A binder for this site has to cover a patch of oily and aromatic side chains on a beta sheet, satisfy the backbone of an exposed strand, and live with charges of both signs around the rim. The target is an Lrp/AsnC family transcriptional regulator from Candidatus Bathyarchaeota, or possibly one domain of it. Every structure and outcome described here comes from computation, and none was measured.

The target: MPIAFVLINAEIGSEGEVLQALRDIEGIEEAYSVYGVYDIVAKVKAESMDKLKDIVTWRIRRLNKVRSTLTMIVIEEMQR

The starting design, a 71-residue minibinder: HRESSAAVVLRRLREVAAEGGGDLEIDPEPSTPANRRLVLEFLRELEEGAPEKPAAVRRMVRDLTRKVEAQ

Predicted structure:
Amino acid sequence: MPIAFVLINAEIGSEGEVLQALRDIEGIEEAYSVYGVYDIVAKVKAESMDKLKDIVTWRIRRLNKVRSTLTMIVIEEMQR
Amino acid sequence: HRESSAAVVLRRLREVAAEGGGDLEIDPEPSTPANRRLVLEFLRELEEGAPEKPAAVRRMVRDLTRKVEAQ
């Protein structure tokens, strides 16, 4: 199943609100409060690449109080 | 106990590699100079932590960094 790691910067003081909202999204397998360059790391897993990209584009990036994201998509080259 | 964003990602990439994972692609949003600076700093942190990880993880991180720097 396709996997992505989404790194999120939230508006100041909103990390908890964003983290809670992530837990309500289907396909978020794990979400962590972290420190450093980003505030939150989420693992997204979906049945297809199209569904994975839909979750990221329409569910995660449209959350309130999200300033910026970095999505790291895992690409398998040996599926054939 | 909170981990750094880089530490969490490196640990998860080890799991991906163990399951037969492959290459990484990135998609920063928004596409702005400020966000690009964050992405580059994050990749630098990944590279600093990568030598302690299996060869497959090191390759994934290095290949990703090369892709971003070529942009």
């Amino acid at each position: 199943m396709p996997i992505a790691f989404v790194l999120i910067n939230a508006e100041i003081g909103s990390e908890g609100e964003v983290l809670q909202a992530l837990r309500d999204i289907e396909g978020i397998e794990e979400a962590y409060s972290v420190y450093g360059v980003y505030d939150i790391v989420a693992k997204v897993k979906a049945e297809s690449m199209d569904k994975l990209k839909d979750i990221v584009t329409w569910r995660i990036r449209r959350l309130n109080k999200v300033r910026s994201t970095l999505t790291m998509i895992v690409i398998e080259e040996m599926q054939r | 106990h909170r981990e750094s964003s880089a530490a969490v990602v490196l640990r998860r990439l080890r799991e991906v590699a163990a399951e037969g994972g492959g290459d990484l692609e990135i998609d920063p949003e928004p596409s702005t100079p400020a966000n690009r600076r964050l992405v580059l700093e994050f990749l630098r942190e990944l590279e600093e932590g990568a030598p302690e990880k299996p060869a497959a993880v090191r390759r994934m991180v290095r290949d990703l960094t090369r892709k971003v720097e070529a942009q």

The binder meets the target mainly through its first two helices and the strand between them. Each trial makes two substitutions in the incumbent, the best binder so far.

## Trial 1: positions 5 and 12

Alanine in place of Ser5 and glutamate in place of Arg12, both in the first helix, are predicted to stabilize the complex. Ala5 keeps serine's contact with target Val34 and its backbone hydrogen bond to Tyr35. Glu12 still touches the target's Phe5 and Tyr32, but trades arginine's salt bridge with Glu30 for one with Lys43. Either change could be responsible, and both enter the incumbent.

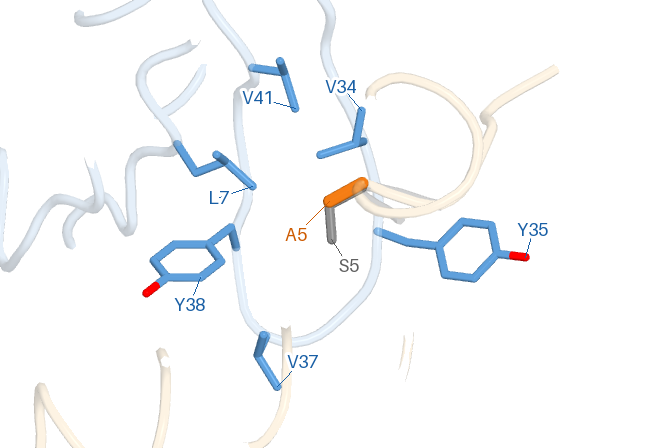
Alanine in place of Ser5 near target Val34, Tyr35 and Tyr38, with the old side chain gray, the new one orange and target residues blue. Throughout, dashed lines are the polar contacts of just the one model drawn; the text follows the consensus of the predictions, so the two can differ.

## Trial 2: positions 41 and 46

With alanine in place of Glu41 and isoleucine in place of Leu46, predicted stability is essentially unchanged. These second-helix positions give up a contact with target Val37 and a faint one with Met72, suggesting that neither matters much. The incumbent stays.

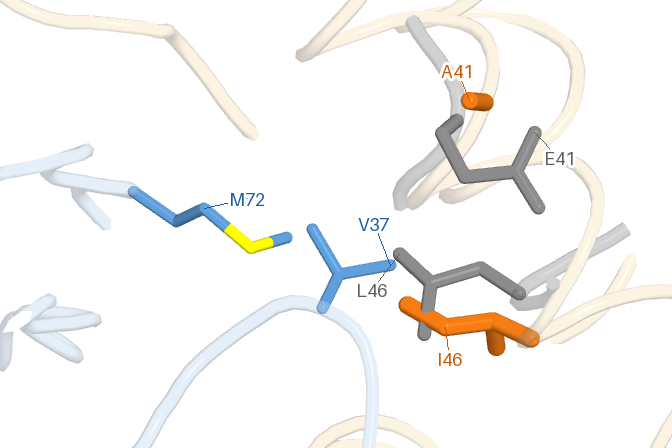
Alanine in place of Glu41 and isoleucine in place of Leu46, with target Val37 and Met72.

## Trial 3: positions 9 and 28

Tyrosine in place of Val9, together with glutamate in place of Pro28, is predicted to destabilize the complex sharply. Val9 nestles against the target's Leu7 and Met72. Tyrosine exchanges Leu7 for Phe5, and nearby binder Glu12 loses its hydrogen bond to target Tyr32. The ring may be too bulky, although Glu28 also brings a charge to the fringe of target Leu70.

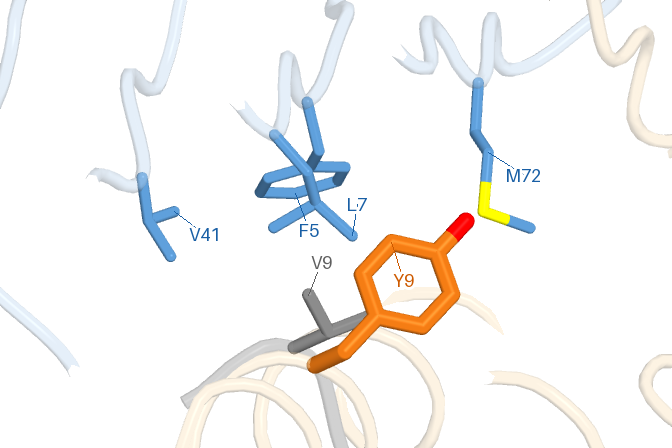
Tyrosine in place of Val9 among target Phe5, Leu7, Val41 and Met72.

## Trial 4: positions 5 and 27

Threonine in place of Ala5 and isoleucine in place of Asp27 leave predicted stability about where it was. Thr5 adds hydrogen bonds to the backbone of target Tyr35 and Tyr38. On the binder's strand, Ile27 keeps the backbone pairing with target Thr71, loses a hydrogen bond to Arg61 and reaches Val56. The new contacts bring no net gain, so neither substitution is kept.

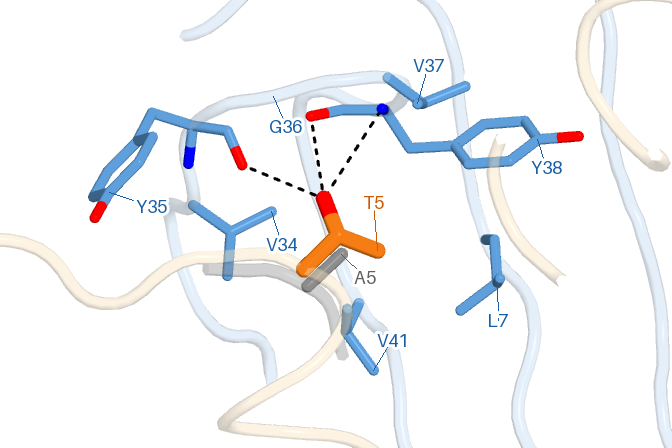
Threonine in place of Ala5 beside the target loop from Val34 to Tyr38.

## Trial 5: positions 29 and 42

A large predicted destabilization follows from threonine in place of Glu29 and histidine in place of Phe42. The variant has no reliable modelled position on the target. In the incumbent, Glu29 forms a salt bridge with target Arg61, and Phe42 rests on Leu7, Tyr38 and Leu70. A polar histidine plausibly suits that greasy patch poorly, but the two substitutions cannot be separated here.

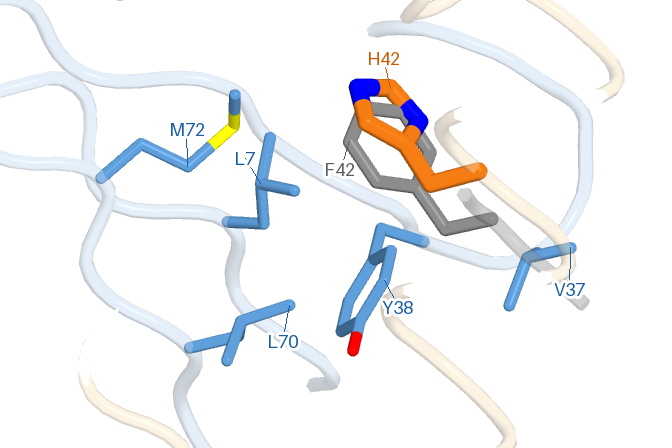
Histidine in place of Phe42, with target Leu7, Val37, Tyr38 and Leu70.

## Trial 6: positions 5 and 35

Lysine in place of Ala5 and threonine in place of Asn35 are predicted to destabilize the complex severely. Again, no trustworthy docked structure emerges. Asn35 only grazes the target, whereas Ala5 tucks against its Val34–Tyr35 loop. A site that accepts serine, alanine and threonine may have no room for a long, charged chain.

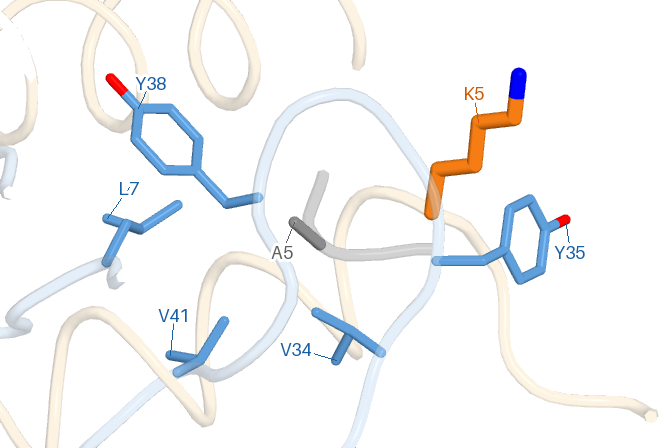
Lysine in place of Ala5, overlaid on the earlier design's pose, near target Val34, Tyr35 and Tyr38.

## Trial 7: positions 8 and 12

Histidine in place of Val8, paired with glutamine in place of Glu12, is predicted to destabilize the complex. His8 retains the target's Tyr32 and Val41 but loses Val34. Gln12 keeps only Phe5, giving up the Lys43 salt bridge and the Tyr32 hydrogen bond. Glutamine is nearly glutamate's shape, so the charge may matter, though the more polar residue at position 8 could also cost something.

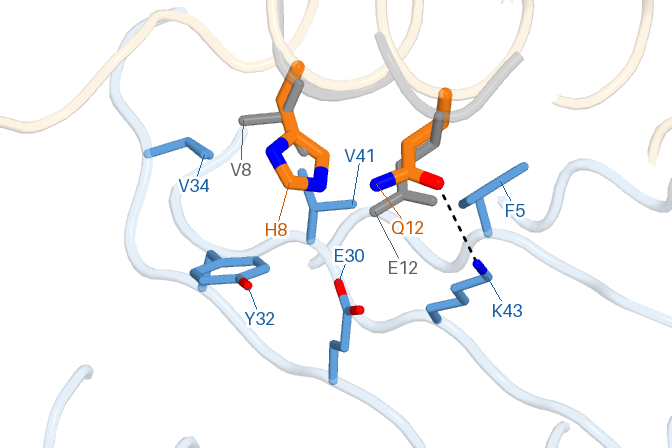
Histidine in place of Val8 and glutamine in place of Glu12, with target Tyr32, Val34, Val41 and Lys43.

## Trial 8: positions 11 and 12

The pairing of phenylalanine in place of Arg11 with aspartate in place of Glu12 is predicted to destabilize the complex greatly. Its placement is too uncertain for new contacts to be read. Aspartate keeps the charge but is one carbon shorter, perhaps too short for target Lys43. Arg11 only skims target Tyr32, yet replacing it with an oily ring may also disturb docking.

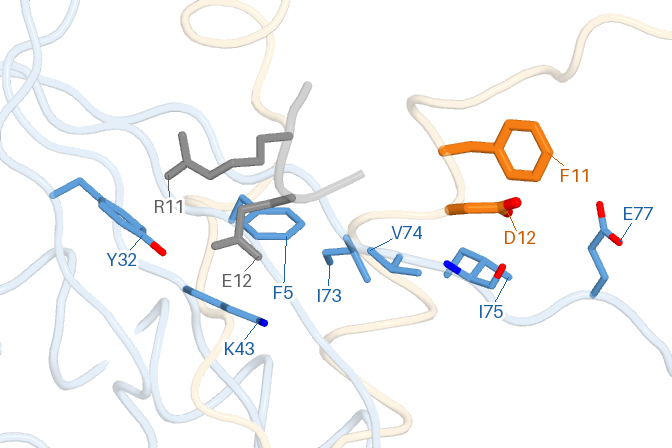
Phenylalanine in place of Arg11 and aspartate in place of Glu12, overlaid on the earlier design's pose, with target Phe5, Tyr32 and Lys43.

## Trial 9: positions 3 and 41

Lysine in place of Glu3 and aspartate in place of Glu41 make no appreciable difference to predicted stability. Position 3, in the binder's opening loop, bonds to target Tyr35 through its backbone, which survives the charge reversal. Position 41 again loses target Val37 without evident cost. The incumbent is retained.

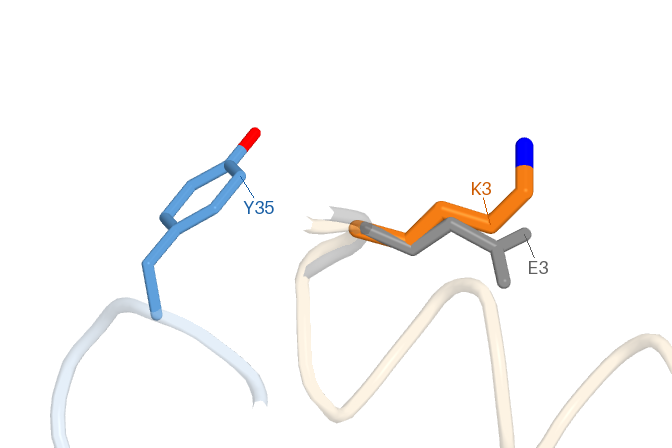
Lysine in place of Glu3 beside target Tyr35.

## Trial 10: positions 5 and 25

Predicted stability holds level with threonine in place of Ala5 and arginine in place of Glu25, so the incumbent stands. Thr5 again hydrogen bonds to the target's loop. Arg25 brings a positive charge near target Lys53, but preserves the backbone bond to Ile73 and the contact with Ile75. Strand pairing seems to count for more than charge here.

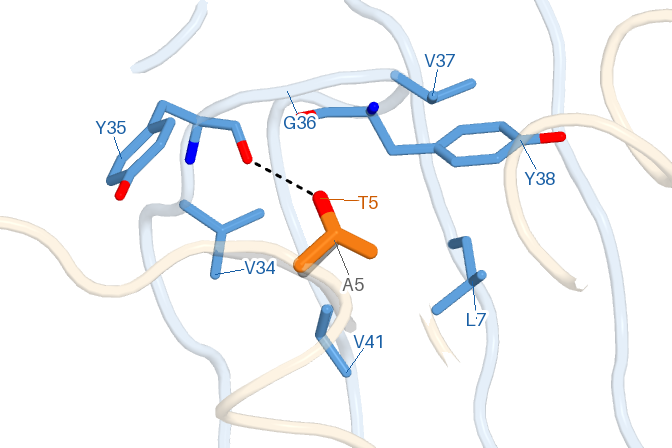
Threonine in place of Ala5, with target Leu7, Tyr35 and Tyr38.

## Trial 11: positions 29 and 56

Tryptophan in place of Glu29 and glutamate in place of Ala56 are predicted to stabilize the complex, and both are carried forward. The contacts do not explain why. The salt bridge to target Arg61 disappears, and neither Trp29 nor Glu56, in the third helix, touches the target consistently. That bridge therefore looks dispensable, which casts more suspicion on His42 in trial 5.

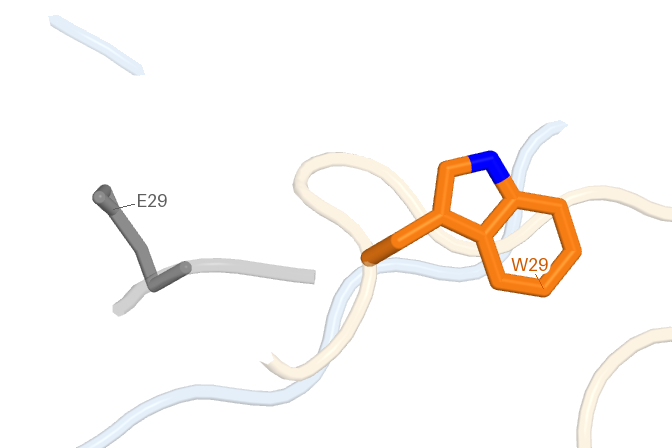
Tryptophan in place of Glu29, with the old binder overlaid on the new pose and no target residue close enough to draw.

## Trial 12: positions 28 and 51

With isoleucine in place of Pro28 and alanine in place of Pro51, the complex is predicted to become more stable. Ile28 brushes the target's Thr69 and Leu70, while Ala51 makes no lasting contact. Elsewhere, binder Val9 gains target Leu7 and binder Val16 gains target Phe5, although binder Glu12 now lies near the like-charged target Glu30. Removing the prolines may let the binder settle more snugly. This variant becomes the incumbent.

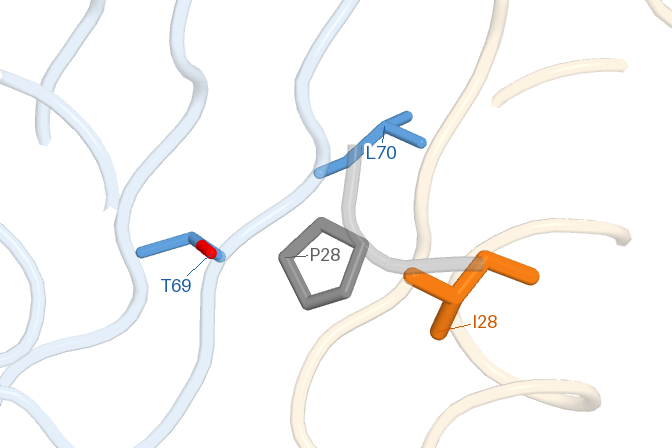
Isoleucine in place of Pro28 near target Thr69 and Leu70, with the old binder overlaid on the new pose.

## Trial 13: positions 16 and 64

Phenylalanine in place of Val16 and arginine in place of Leu64 are predicted to destabilize the complex substantially. Phe16 keeps the target's Phe5 and Val74 and adds Ile3, while Arg64, in the third helix, lets go of Met72. The ring may crowd the interface, or arginine may be a poor substitute for a leucine that covers methionine.

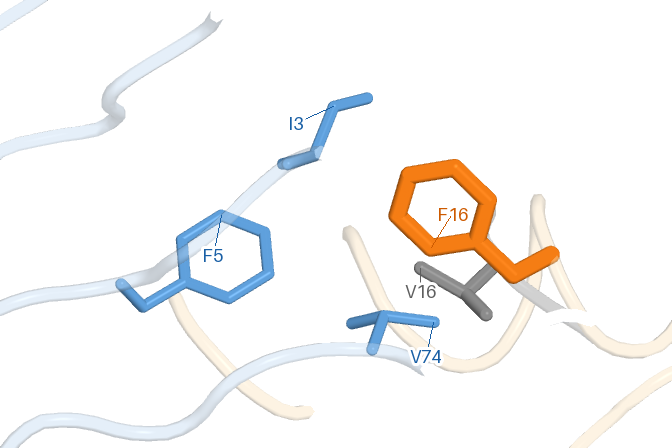
Phenylalanine in place of Val16 against target Ile3, Phe5 and Val74.

## Trial 14: positions 27 and 35

Glutamate in place of Asp27, alongside aspartate in place of Asn35, is predicted to destabilize the complex. Asp35 remains peripheral, but the binder's strand slips by two residues: position 27 pairs with target Ile73 instead of Thr71, and position 25 with Ile75. Position 27 loses its salt bridge to target Arg61, and binder Val16 leaves target Phe5 and Val74. Since isoleucine was tolerated at position 27, the slip seems a likelier cause than the lost bridge.

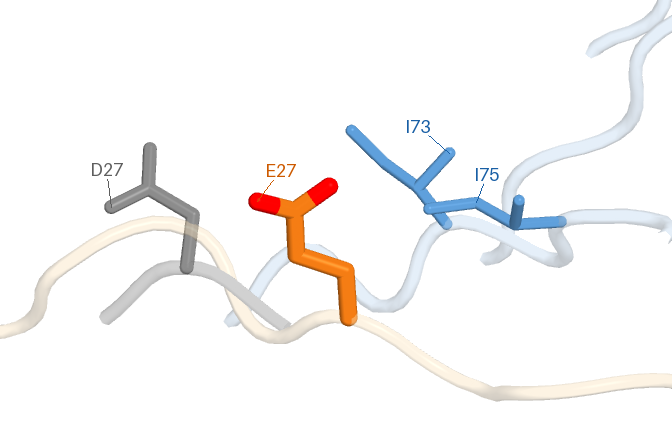
Glutamate in place of Asp27 near target Ile73 and Ile75, with the old binder overlaid on the new pose.

## Trial 15: positions 16 and 25

Serine in place of Val16 and isoleucine in place of Glu25 bring a predicted destabilization. Ile25 preserves the contacts with the target's Ile73 and Ile75, but Ser16 hardly reaches Phe5 and Val74. The small, polar serine probably leaves that hydrophobic patch poorly covered.

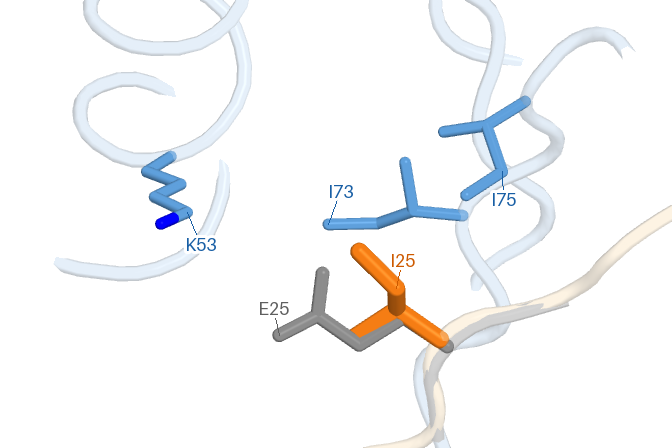
Isoleucine in place of Glu25, with target Lys53, Ile73 and Ile75.

## Trial 16: positions 3 and 8

The complex is predicted to be destabilized by lysine in place of Glu3 with leucine in place of Val8. Lys3 keeps its backbone bond to target Tyr35 and appeared harmless in trial 9, so leucine is the stronger suspect. It stays on target Tyr32 but moves from Val41 to Val34, suggesting that shape matters here as well as hydrophobicity.

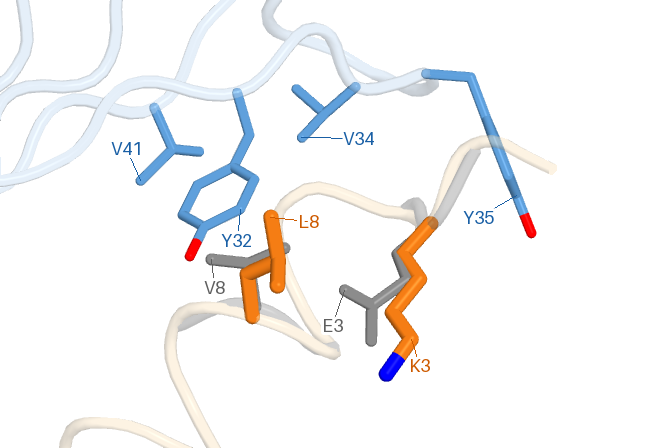
Leucine in place of Val8 and lysine in place of Glu3, with target Tyr32, Val34, Tyr35 and Val41.

## Trial 17: positions 2 and 42

Glutamine in place of Arg2 and leucine in place of Phe42 scarcely alter predicted stability, and the incumbent remains. Gln2 loses the salt bridge with target Glu15 but keeps hydrogen bonds to Ser33 and the Val34 backbone. Leu42 still covers the target's Leu7 and Tyr38, exchanging Leu70 for Val37. A nonpolar side chain apparently suffices there, even without a ring.

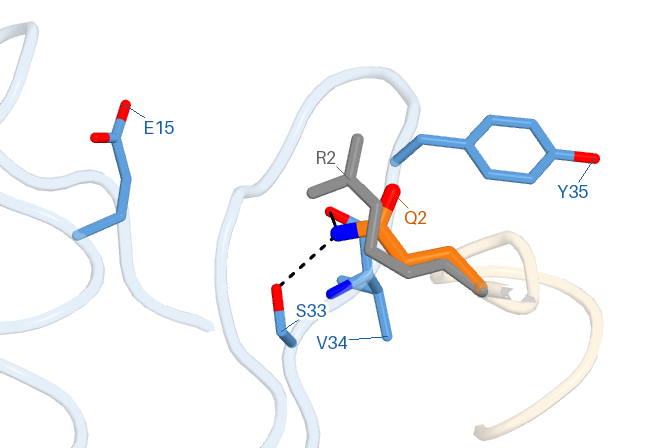
Glutamine in place of Arg2, with target Glu15, Ser33, Val34 and Tyr35.

## Trial 18: positions 12 and 15

Arginine in place of Glu12 and aspartate in place of Glu15 are predicted to destabilize the complex. Arg12 restores the original bonds to the target's Glu30 and Tyr32 but abandons Lys43, and Asp15 loses a glancing contact with that same lysine. Like trial 1, this suggests that Lys43 is the more rewarding partner, though position 12 never changes alone.

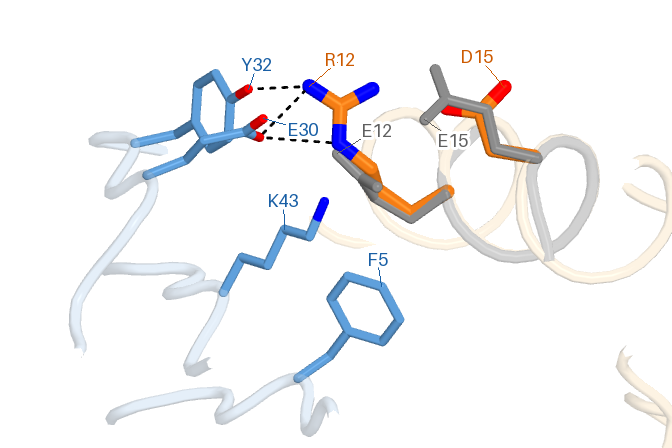
Arginine in place of Glu12 and aspartate in place of Glu15, with target Phe5, Glu30, Tyr32 and Lys43.

## Trial 19: positions 11 and 27

Tyrosine in place of Arg11 and glutamate in place of Asp27 are predicted to destabilize the complex markedly. The binder shifts on the target. Tyr11 hydrogen bonds to target Thr57 and takes over the backbone pairing with Thr71, Glu27 has no persistent contact, and binder Arg2 loses its bonds to target Ser33 and Val34. Both substitutions echo earlier setbacks, so either could drive the rearrangement.

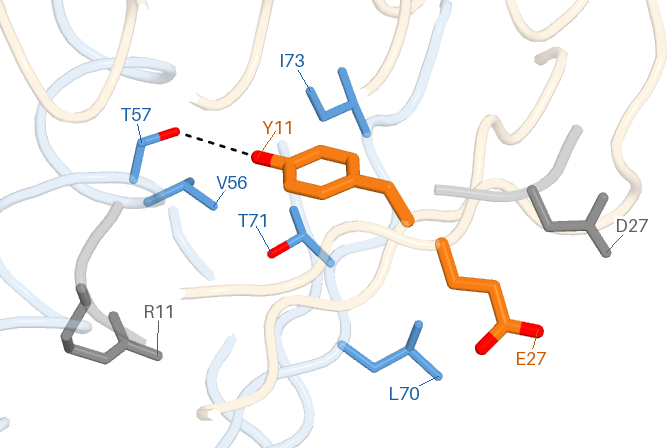
Glutamate in place of Asp27 and tyrosine in place of Arg11, with target Thr57, Leu70 and Thr71 and the old binder overlaid on the new pose.

## What the target wants

The best design overall comes from trial 12: HRESAAAVVLRELREVAAEGGGDLEIDIWPSTPANRRLVLEFLRELEEGAAEKPAEVRRMVRDLTRKVEAQ

It carries Ala5, Glu12, Ile28, Trp29, Ala51 and Glu56, and is predicted to form a far more stable complex than the starting design. In its confidently modelled interface, Trp29 does reach the target, lying against Arg61 and Ser68 and pairing its backbone with Thr69.

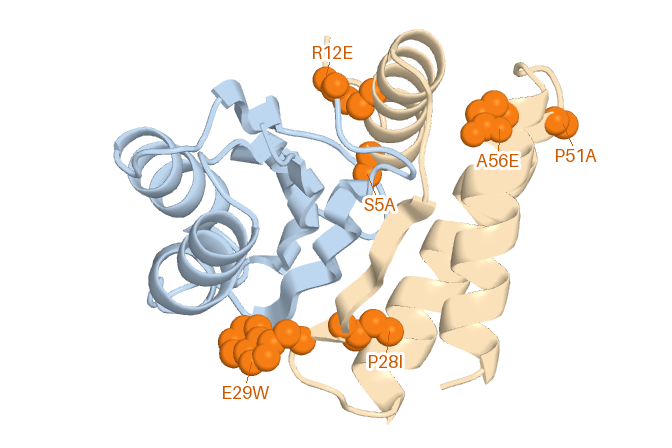
The final complex, with the target pale blue, the binder pale orange and side chains that differ from the start as orange spheres.

Although every substitution was tested with a partner, the predictions favor a consistent pattern. Compact valines at binder positions 8, 9 and 16 cover the target's sheet from Tyr32 and Val41 across to Met72 and Val74. Position 42 suits phenylalanine or leucine over target Leu7 and Tyr38, and leucine at 64 covers Met72. Position 5 suits a small residue against the target's Tyr35 loop, and position 12 a glutamate that reaches Lys43. The binder's strand does best with positions 23, 25, 27 and 29 paired to target Ile75, Ile73, Thr71 and Thr69, while positions 2, 3 and 41 allow some variety.

The predictions argue against bulkier or more polar replacements for the three valines, lysine at 5, histidine at 42, arginine at 64, aromatic rings at 11 and glutamate at 27. They favor close hydrophobic fit and a strand held in register over simply adding contacts.